# Swapping side chains on a minibinder for a glycolipid transfer protein domain

The target is a glycolipid transfer protein domain-containing protein from asterids.

Target sequence: MCTSIFPKRLENKYLSNPSEFNHLYSMVQAEIEAKTAKASSSCTNGLLWLTRAMDFLVELFRNLLEHQDWTMSQACSDSYGKTLKKWHGWLASSSFTVAMKLAPDRKKFLDVIGGTGDANLDIEKFCTNFSPFLEENHNFLASVGMDDLKAS

Starting binder sequence: MSEEEKPAVLFVLRFFAAHGGDPDEIEAAFLYLLERLKGVKSPEEIEEAREIFRAARREFEEWLERRRRAA

Structure prediction before any mutation:
């Protein structure tokens, strides 16, 4: 069966198991107390970058819903600039720039993630359902001083 | 380069290439960009960037292979 329905897979995992986020938060608290939270292999670093990657995906999918006349490149570039770019160095940002210019056209991308189903409906559910969890993650990370590591 | 650059390149490859993009085209365009950056970035930076991208590409291929076997 198809793994190309990435938003639906992510939705199923996180909406079915919301208590796993509480478990992650406990692990982050323990790492902060142990002063290991800033290590590259930490659960804290993993949660931070996962949350930032989800920021990009939610904003991208919102762009696709709200701007039917935008190309994939335009939607990706707008999302990247609002979410991930400020956290990236030149190698990462150059890689994104190249990839966004080579992105498949909008129709092909939506066919890949939607398969034979209703891609716009799946994307709408993803944005609606995941935005609250994303906000909660940011609130938690901010409460422990980890949401804005680059600035401080 | 830092350890966070490779995971970011890997994310680019996983997101764009696995969802309709062509990883060979992305890599070729990135290597072409590195040629344009000669004189702007040091030779050491250019070579390190090339190495990091190729390491991320190897991890991406391993990830794809695991997905095919799991499917």
């Amino acid at each position: 069966m198809c793994t190309s329905i990435f938003p639906k897979r992510l939705e199923n995992k996180y909406l079915s198991n919301p208590s796993e986020f509480n478990h992650l938060y406990s692990m982050v608290q323990a790492e902060i107390e142990a002063k290991t939270a800033k290590a590259s292999s930490s659960c804290t670093n993993g949660l931070l970058w996962l949350t930032r990657a989800m920021d990009f995906l939610v904003e991208l999918f919102r762009n696709l819903l709200e701007h039917q006349d935008w190309t994939m490149s335009q939607a990706c570039s707008d999302s990247y600039g609002k979410t991930l770019k400020k956290w990236h160095g030149w190698l990462a940002s150059s890689s994104f720039t190249v990839a966004m210019k080579l992105a498949p056209d909008r129709k092909k991308f939506l066919d890949v993630i939607g398969g034979t189903g209703d891609a716009n409906l799946d994307i709408e559910k993803f944005c609606t359902n995941f935005s609250p969890f994303l906000e909660e993650n940011h609130n938690f990370l901010a409460s422990v001083g980890m949401d804005d590591l680059k600035a401080s | 380069m830092s350890e966070e650059e490779k995971p970011a390149v890997l994310f680019v490859l996983r997101f764009f290439a696995a969802h309709g993009g062509d990883p060979d085209e992305i890599e070729a365009a990135f290597l072409y960009l590195l040629e344009r950056l000669k004189g702007v970035k040091s030779p050491e930076e250019i070579e390190e960037a090339r190495e990091i991208f190729r390491a991320a590409r190897r991890e991406f291929e391993e990830w794809l292979e695991r997905r095919r076997r799991a499917a």

Every structure and every effect on binding described here is computed, and none is measured.

## Glutamate 5 to phenylalanine, phenylalanine 15 to leucine, phenylalanine 16 to tyrosine, glutamate 25 to lysine

Are these binder swaps a predicted gain, a loss or neutral against the baseline, the best design so far? A large loss, with no reliable bound pose, so the starting binder stays.

In that binder's first helix, Phe15 rests on the target's Phe56, Leu57 and Leu60, and Phe16 on a greasy patch including Phe96, Ala99 and Met100. Leucine may underfill the first site, and tyrosine may bury a hydroxyl in the second. The binder's Glu5 also gives up a side chain that hydrogen-bonds to the target's backbone, so no single cause stands out.

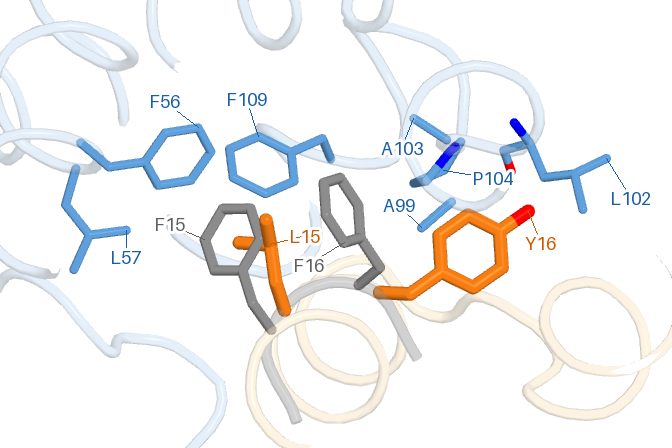
Phenylalanine 16 to tyrosine and phenylalanine 15 to leucine, laid onto the earlier pose near Phe56, Leu57 and Ala99, with old side chains gray, new ones orange and target residues blue. Dashes in these pictures mark polar contacts in a single prediction; some don't hold up in repeat predictions, and the text doesn't count them.

## Glutamate 3 to arginine, alanine 8 to arginine, valine 9 to threonine, leucine 33 to phenylalanine

Is this design a predicted improvement or a regression? A large regression, and it cannot be placed on the target with confidence.

The baseline's Ala8 sits against the target's His88, Val9 against Leu91, and Leu33 against Ser94 and Val98. A long, charged arginine might fit poorly at position 8, and threonine makes a nonpolar contact partly polar.

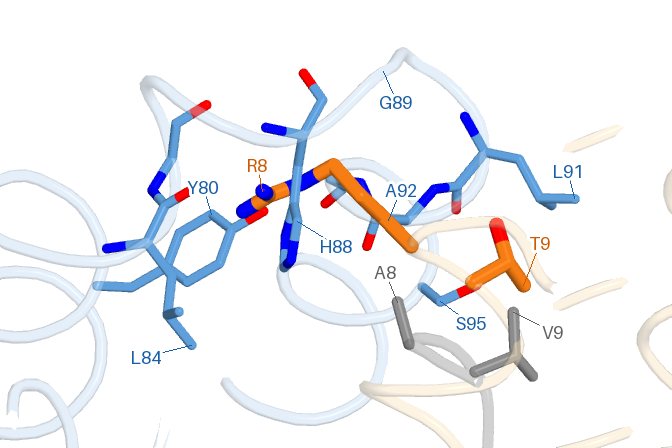
Alanine 8 to arginine and valine 9 to threonine, laid onto the earlier pose near the target's His88 and Leu91.

## Alanine 8 to asparagine, valine 9 to serine, phenylalanine 53 to serine, arginine 67 to methionine

True or false: this design is expected to bind less tightly than the baseline. True, by a wide margin, and its pose is uncertain.

The binder's contacts with the target's His88 and Leu91 both pass to polar side chains. The binder's Phe53 only grazes the target, but its ring may support the binder's own fold, which serine could hardly do.

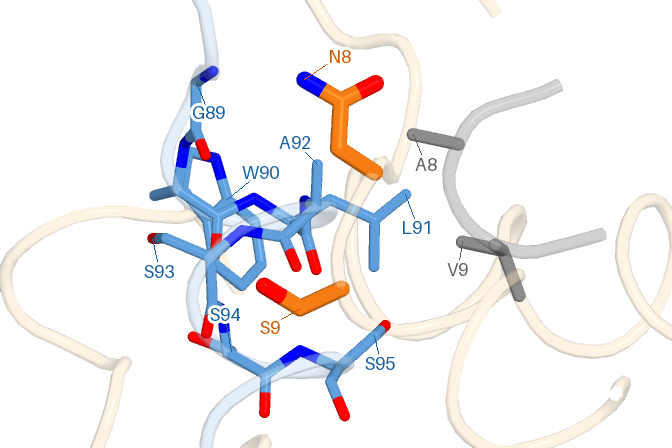
Alanine 8 to asparagine and valine 9 to serine, laid onto the earlier pose near the target's Leu91 and Ala92.

## Phenylalanine 15 to valine, isoleucine 52 to leucine

Does the prediction show a gain, a loss or no change? A large loss, with no dependable pose.

At the binder's position 52, which meets the target's Leu91, the swap changes shape but keeps size. The likelier cause is position 15, where valine is probably too short to span the target's Phe56, Leu57 and Leu60.

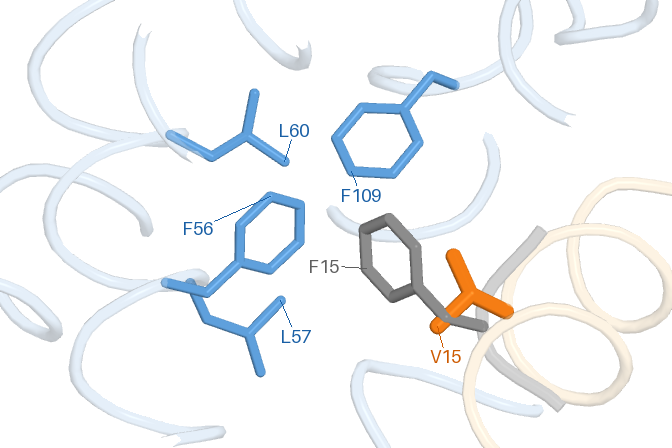
Phenylalanine 15 to valine, with the target's Phe56, Leu57, Leu60 and Phe109.

## Isoleucine 26 to leucine, leucine 33 to arginine

Should modelled binding improve or regress? It improves plainly, and both swaps enter the baseline.

On the binder's second helix, Leu26 keeps isoleucine's contacts with the target's Ala99 and Leu102 and adds Val98, perhaps because it branches farther from the backbone. The binder's Arg33 holds Val98 but loses Ser94 and brings a positive charge near the target's Lys101, so its contacts do not explain the gain.

The first helix also resettles. The binder's Glu5 adds a hydrogen bond to the backbone of the target's Trp90, Phe15 reaches Cys76, and Phe16 trades Phe96, Met100 and Ala103 for Leu102.

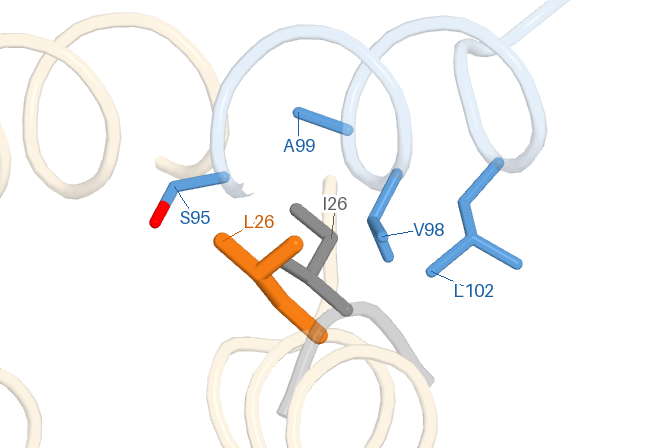
Isoleucine 26 to leucine, with the target's Val98, Ala99 and Leu102.

## Leucine 10 to phenylalanine, glutamate 25 to leucine, leucine 26 to valine, lysine 41 to aspartate

True or false: predicted binding is weaker than the new baseline's. True, far weaker, and no convincing pose emerges.

Valine at the binder's position 26 may fall short of the target's Val98, Ala99 and Leu102. Aspartate also lacks the long carbon chain that the binder's Lys41 lays against the target's Trp90.

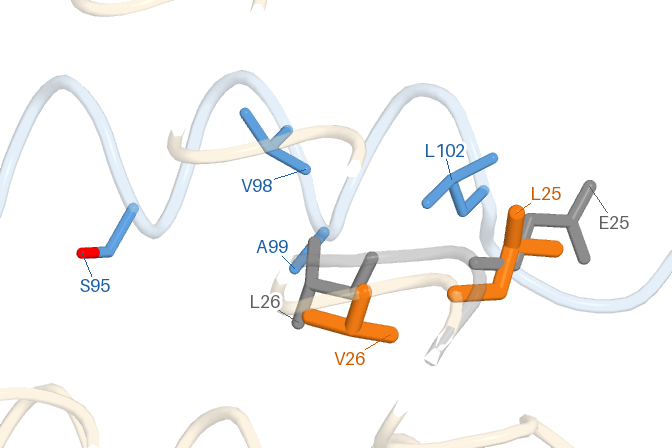
Leucine 26 to valine and glutamate 25 to leucine, with the target's Val98, Ala99 and Leu102.

## Phenylalanine 11 to methionine, lysine 41 to histidine, glutamate 45 to arginine, isoleucine 52 to valine

Would you call this a computed gain, a loss or neutral? A plain loss.

The binder's Phe11 touches the target's Ala53, Phe56 and Leu84, while methionine keeps only Leu84. The binder's His41 and Arg45 both meet the target's Trp90, and Val52 still meets Leu91. The missing ring is therefore a reasonable suspect, although the binder's Ala18 and His19 also slip off the target's Ile5.

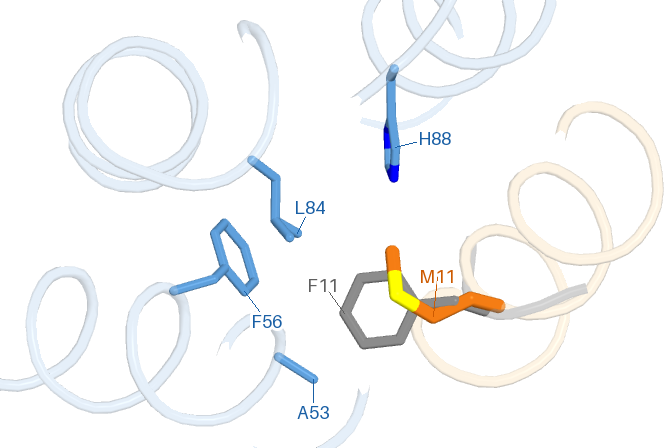
Phenylalanine 11 to methionine, with the target's Ala53, Phe56 and Leu84.

## Glutamate 3 to arginine, valine 12 to leucine, alanine 18 to leucine, histidine 19 to methionine

Is an improvement or a regression expected here? A plain improvement, and all four swaps are carried forward.

The binder's Leu12 adds the target's Ala99 to Ser95 and Phe96, and Leu18 adds Ser4 to Ile5. The binder's Met19 leaves the target's Ile5, keeps Phe109 and gains Ala103 and Pro104. Its Arg33 regains Ser94, while Arg3 makes no lasting contact. Longer nonpolar side chains seem to fill spare room along the first helix, though no swap can take the credit alone.

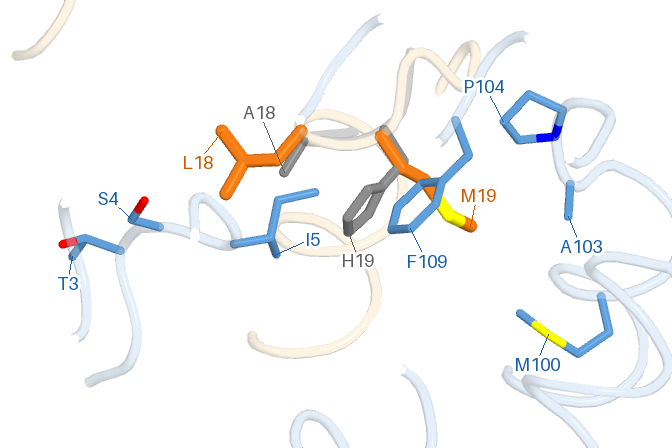
Histidine 19 to methionine and alanine 18 to leucine, with the target's Ser4, Ile5, Pro104 and Phe109.

## Glutamate 4 to asparagine, phenylalanine 16 to isoleucine, methionine 19 to isoleucine, lysine 41 to methionine

True or false: these swaps loosen modelled binding. True, and greatly.

The binder's Ile16 loses the target's Leu102, Ile19 loses Ala103, and Asn4 only brushes Ala151. Nearby, the binder's Leu12, Phe15 and Leu18 also shed contacts. Isoleucine is greasy but carries its bulk close to the backbone, so this end of the helix probably needs more reach.

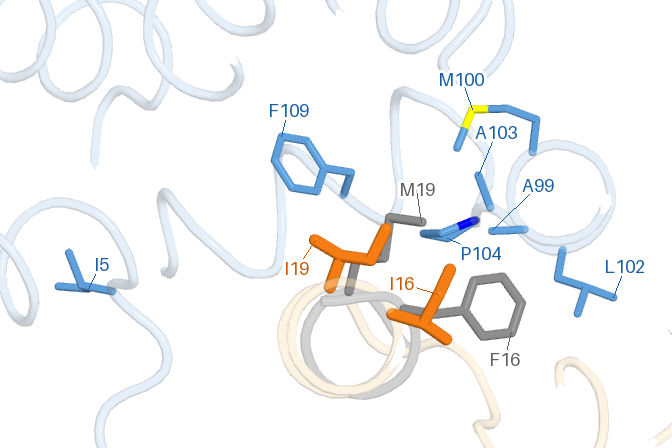
Methionine 19 to isoleucine and phenylalanine 16 to isoleucine, with the target's Ala99, Leu102, Ala103 and Phe109.

## Phenylalanine 11 to asparagine, phenylalanine 16 to leucine, alanine 29 to threonine, arginine 33 to phenylalanine

Gain, loss or neutral: which is predicted? A large loss.

The binder's Asn11 leaves the target's Phe56 and hardly reaches Ala53, while Leu16 leaves Ala99 and only skims Leu102. The binder's Thr29 settles on the target's Val98, and Phe33 removes the like-charge pairing with Lys101. Any benefit there seems outweighed by losing both rings from the first helix.

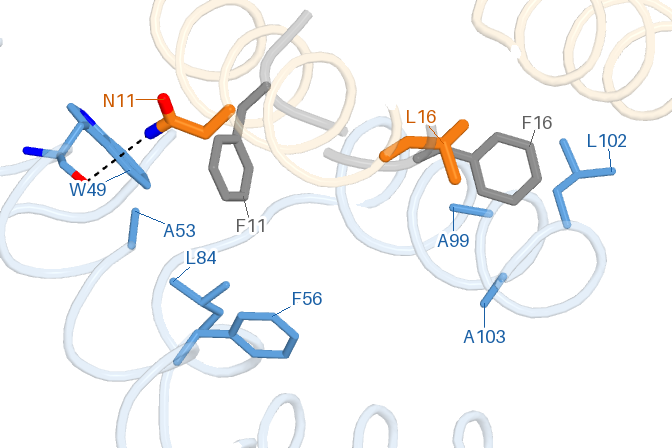
Phenylalanine 11 to asparagine and phenylalanine 16 to leucine, with the target's Ala53, Phe56, Ala99 and Leu102.

## Glutamate 5 to phenylalanine, alanine 8 to glutamine, phenylalanine 11 to tryptophan, arginine 36 to tryptophan

Is this a computed improvement or a regression? Neither; it performs on par, and the baseline stays.

The binder's Trp11 keeps the target's Ala53 and Phe56 and adds Thr3, Leu57 and Phe96. Its Gln8 reaches the target's Trp49 and hydrogen-bonds to His88, so position 8 can accept a larger, polar residue. However, the binder's Phe5 cannot make glutamate's hydrogen bonds to the target backbone at Trp90, Leu91 and Ala92, and Val9 leaves Leu91. Gains and losses may cancel.

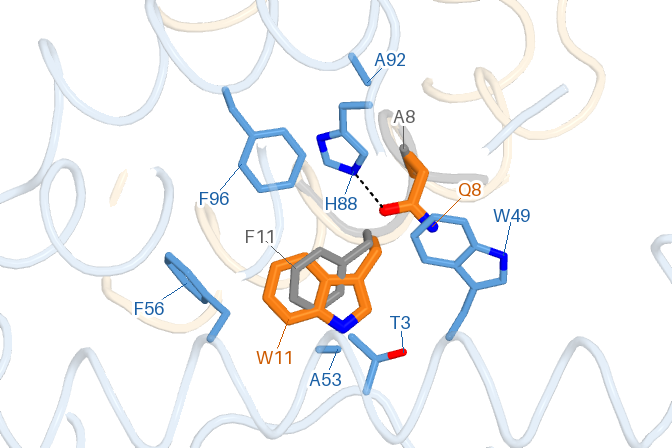
Phenylalanine 11 to tryptophan and alanine 8 to glutamine, with the target's Trp49, Phe56, His88 and Phe96.

## Phenylalanine 15 to tyrosine, phenylalanine 16 to tyrosine, glutamate 25 to leucine, phenylalanine 30 to tyrosine

True or false: this design is predicted to hold the target less tightly. True, much less, with no trustworthy pose.

Each tyrosine keeps the ring and adds a hydroxyl. The binder's Phe15 and Phe16 face largely nonpolar target surfaces, and Phe30 lies on the target's Leu91 and Ser95. A hydroxyl buried there could lose its water without finding a hydrogen-bond partner.

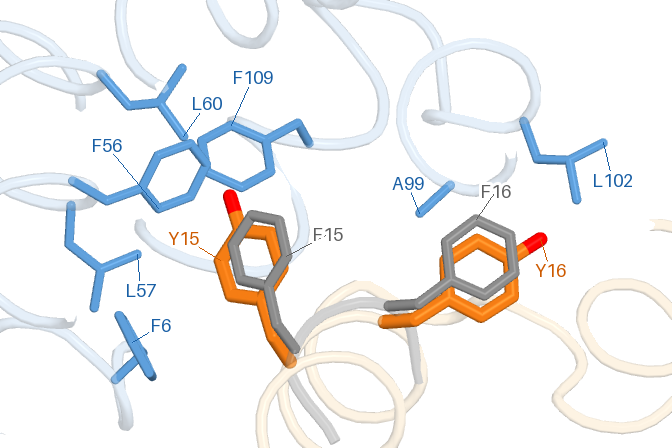
Phenylalanine 15 to tyrosine and phenylalanine 16 to tyrosine, with the target's Phe56, Leu60, Ala99 and Leu102.

## Methionine 1 to valine, glutamate 4 to methionine, lysine 41 to arginine, alanine 49 to serine

Does modelled binding gain, lose or hold steady? It loses heavily.

The binder's Val1 drops the target's Trp90, and Ser49 puts a hydroxyl against Trp90 and Leu91, which may suit that greasy spot poorly. Yet the binder's Arg41 keeps Trp90, and Met4 adds Ser40, Asn45 and Trp49. The contacts do not account for so large a fall.

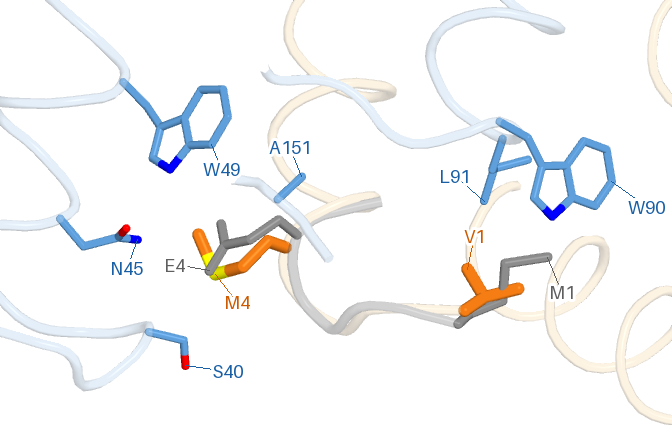
Glutamate 4 to methionine and methionine 1 to valine, with the target's Trp49, Trp90, Leu91 and Ala151.

## Phenylalanine 11 to tyrosine, phenylalanine 16 to glutamate, phenylalanine 30 to leucine, isoleucine 52 to glutamate

Do these swaps make a predicted improvement or a regression? A large regression, leaving the pose unresolved.

The glutamates put charge where the binder's Phe16 covers the target's Ala99 and Leu102 and where Ile52 covers Leu91. Burying an unpaired charge is usually costly and could mask whatever the other swaps do.

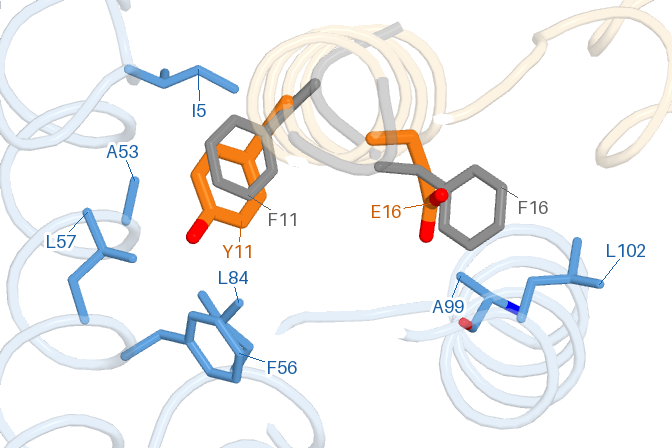
Phenylalanine 11 to tyrosine and phenylalanine 16 to glutamate, with the target's Ala53, Phe56, Ala99 and Leu102.

## Leucine 18 to phenylalanine, phenylalanine 53 to arginine

True or false: computed binding falls below the baseline's. True, far below, and no pose is well supported.

A rigid ring may not fit where the binder's Leu18 meets the target's Ser4 and Ile5. Alternatively, arginine at position 53, like serine earlier, may disturb the binder's own packing.

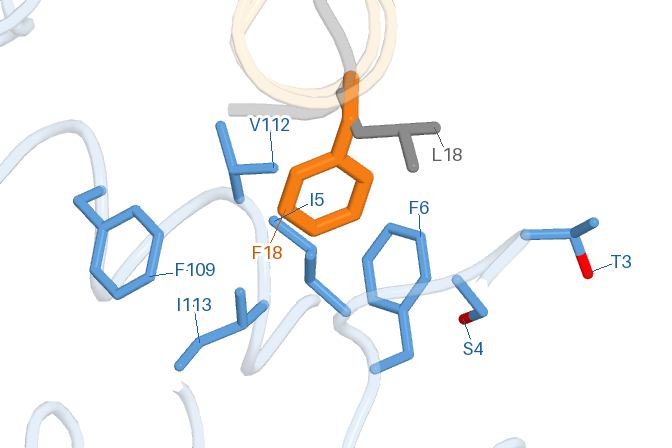
Leucine 18 to phenylalanine, laid onto the earlier pose near the target's Ser4, Ile5 and Phe109.

## Phenylalanine 15 to arginine, leucine 18 to phenylalanine, leucine 34 to valine, lysine 41 to valine

Is the expected result a gain, a loss or neutral? A large loss.

The binder's Phe15 nestles among the target's Ile5, Phe56, Leu57, Leu60 and Cys76, whereas Arg15 keeps no stable contact, presumably because this pocket cannot accommodate a charge. The binder's Phe18 leaves the target's Ser4 and Ile5 and only grazes Val112, and the shorter Val34 nearly loses Trp90.

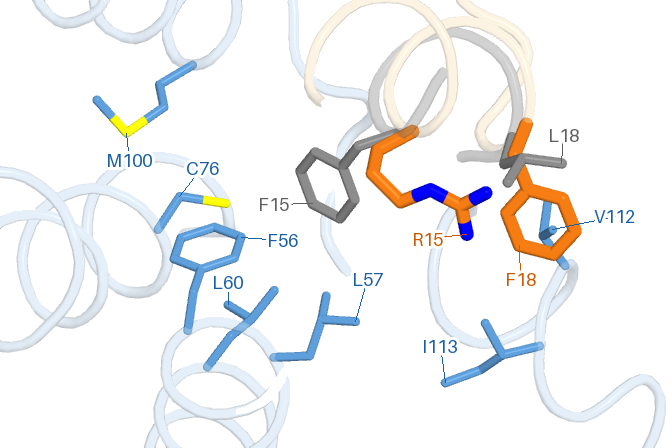
Phenylalanine 15 to arginine and leucine 18 to phenylalanine, with the target's Phe56, Leu60, Cys76 and Val112.

## Tyrosine 32 to lysine, phenylalanine 60 to alanine

Does the prediction improve or regress? Neither; it is about level, and the baseline is kept.

Neither binder position has a lasting contact with the target before or after, which probably explains the tolerance. Contacts elsewhere shuffle with no net effect: the binder's Phe11 gains the target's Leu57, for example, while Val9 loses Leu91.

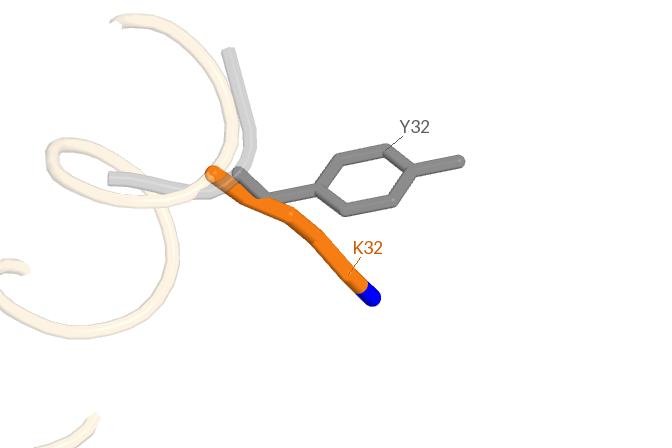
Tyrosine 32 to lysine, with no target residue close enough to be drawn.

## Isoleucine 46 to tyrosine, alanine 49 to proline

True or false: weaker binding is predicted for this pair. True, much weaker.

The binder's Pro49 keeps the target's Trp90 but loses Leu91, and Tyr46 gives up isoleucine's faint touch on Trp90. Proline lacks the backbone hydrogen that a helix uses for bonding, so it may distort the third helix. That would fit the binder's nearby Lys41 also leaving Trp90.

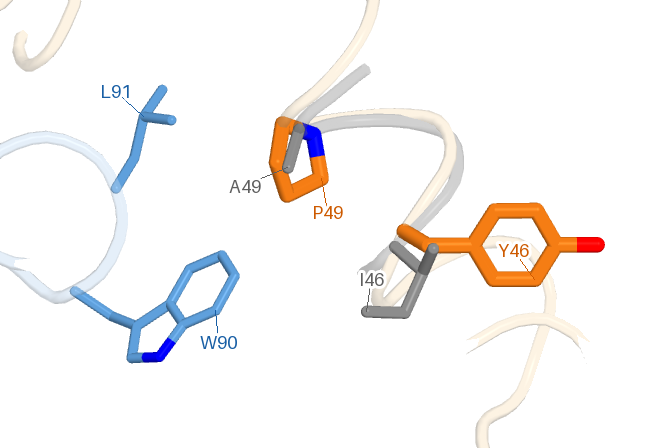
Alanine 49 to proline and isoleucine 46 to tyrosine, with the target's Trp90 and Leu91.

## Glutamate 5 to aspartate, phenylalanine 11 to leucine, leucine 18 to alanine, arginine 33 to leucine

Is this design a modelled gain, a loss or neutral? A large loss.

The binder's Asp5 keeps glutamate's charge but loses its hydrogen bonds to the target backbone, probably because it is one carbon shorter. The binder's Leu11 loses the target's Phe56, and Ala18 loses Ser4. Leucine at position 33 removes the like charge near the target's Lys101 without rescuing the design.

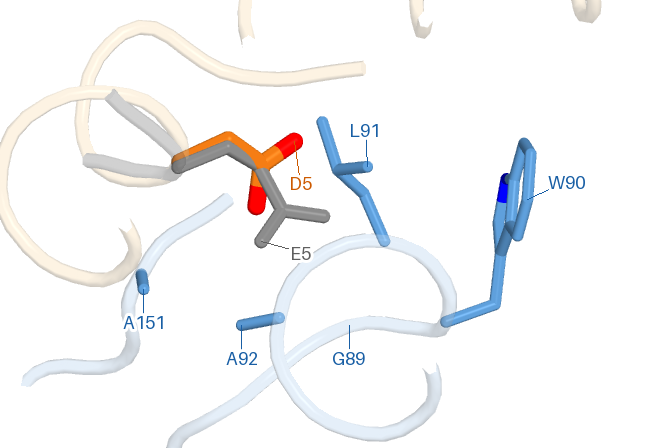
Glutamate 5 to aspartate, with the target's Gly89, Trp90, Leu91 and Ala92.

## What this target wants from a binder

The best design combines isoleucine 26 to leucine, leucine 33 to arginine, glutamate 3 to arginine, valine 12 to leucine, alanine 18 to leucine and histidine 19 to methionine. It is predicted to bind far better than the starting binder, with a confidently modelled interface.

Final binder sequence: MSREEKPAVLFLLRFFALMGGDPDELEAAFLYRLERLKGVKSPEEIEEAREIFRAARREFEEWLERRRRAA

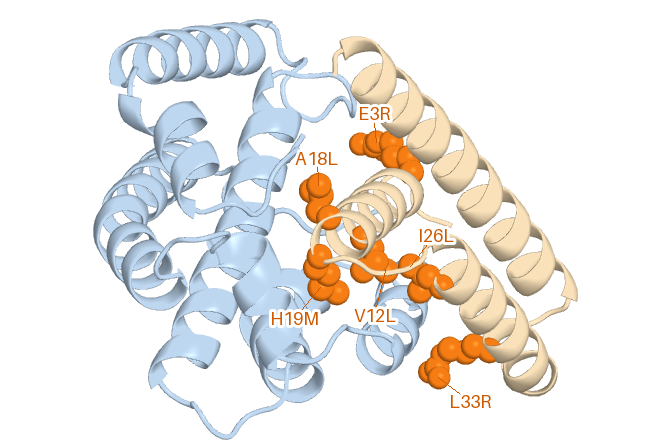
The whole final complex, with the target pale blue, the binder pale orange and the side chains that differ from the start as orange spheres.

Because the swaps come in groups, preferences at single positions are inferences. The predictions favor a first helix that lays large nonpolar side chains on the target: Phe15 in the pocket around Phe56, Leu57 and Leu60, Phe16 on Ala99 and Leu102, and phenylalanine or possibly tryptophan at position 11 beside Ala53 and Phe56. The binder's Leu12, Leu18 and Met19 extend that surface, and Leu26 covers the target's Val98 and Ala99.

At the other end, the predictions favor surrounding the target's Trp90 and Leu91 with the binder's Met1, Phe30, Leu34, Leu37, Ala49, Ile52 and the carbon chain of Lys41. The binder's Glu5 has the length to hydrogen-bond to the target backbone there, though one design does without it and stays level.

The predictions disfavor smaller, charged or hydroxyl-bearing replacements for the binder's Phe11, Phe15 and Phe16, as well as a ring at position 18, serine or proline at 49, and polar residues at 53. Positions 32 and 60, away from the target, appear to leave more freedom.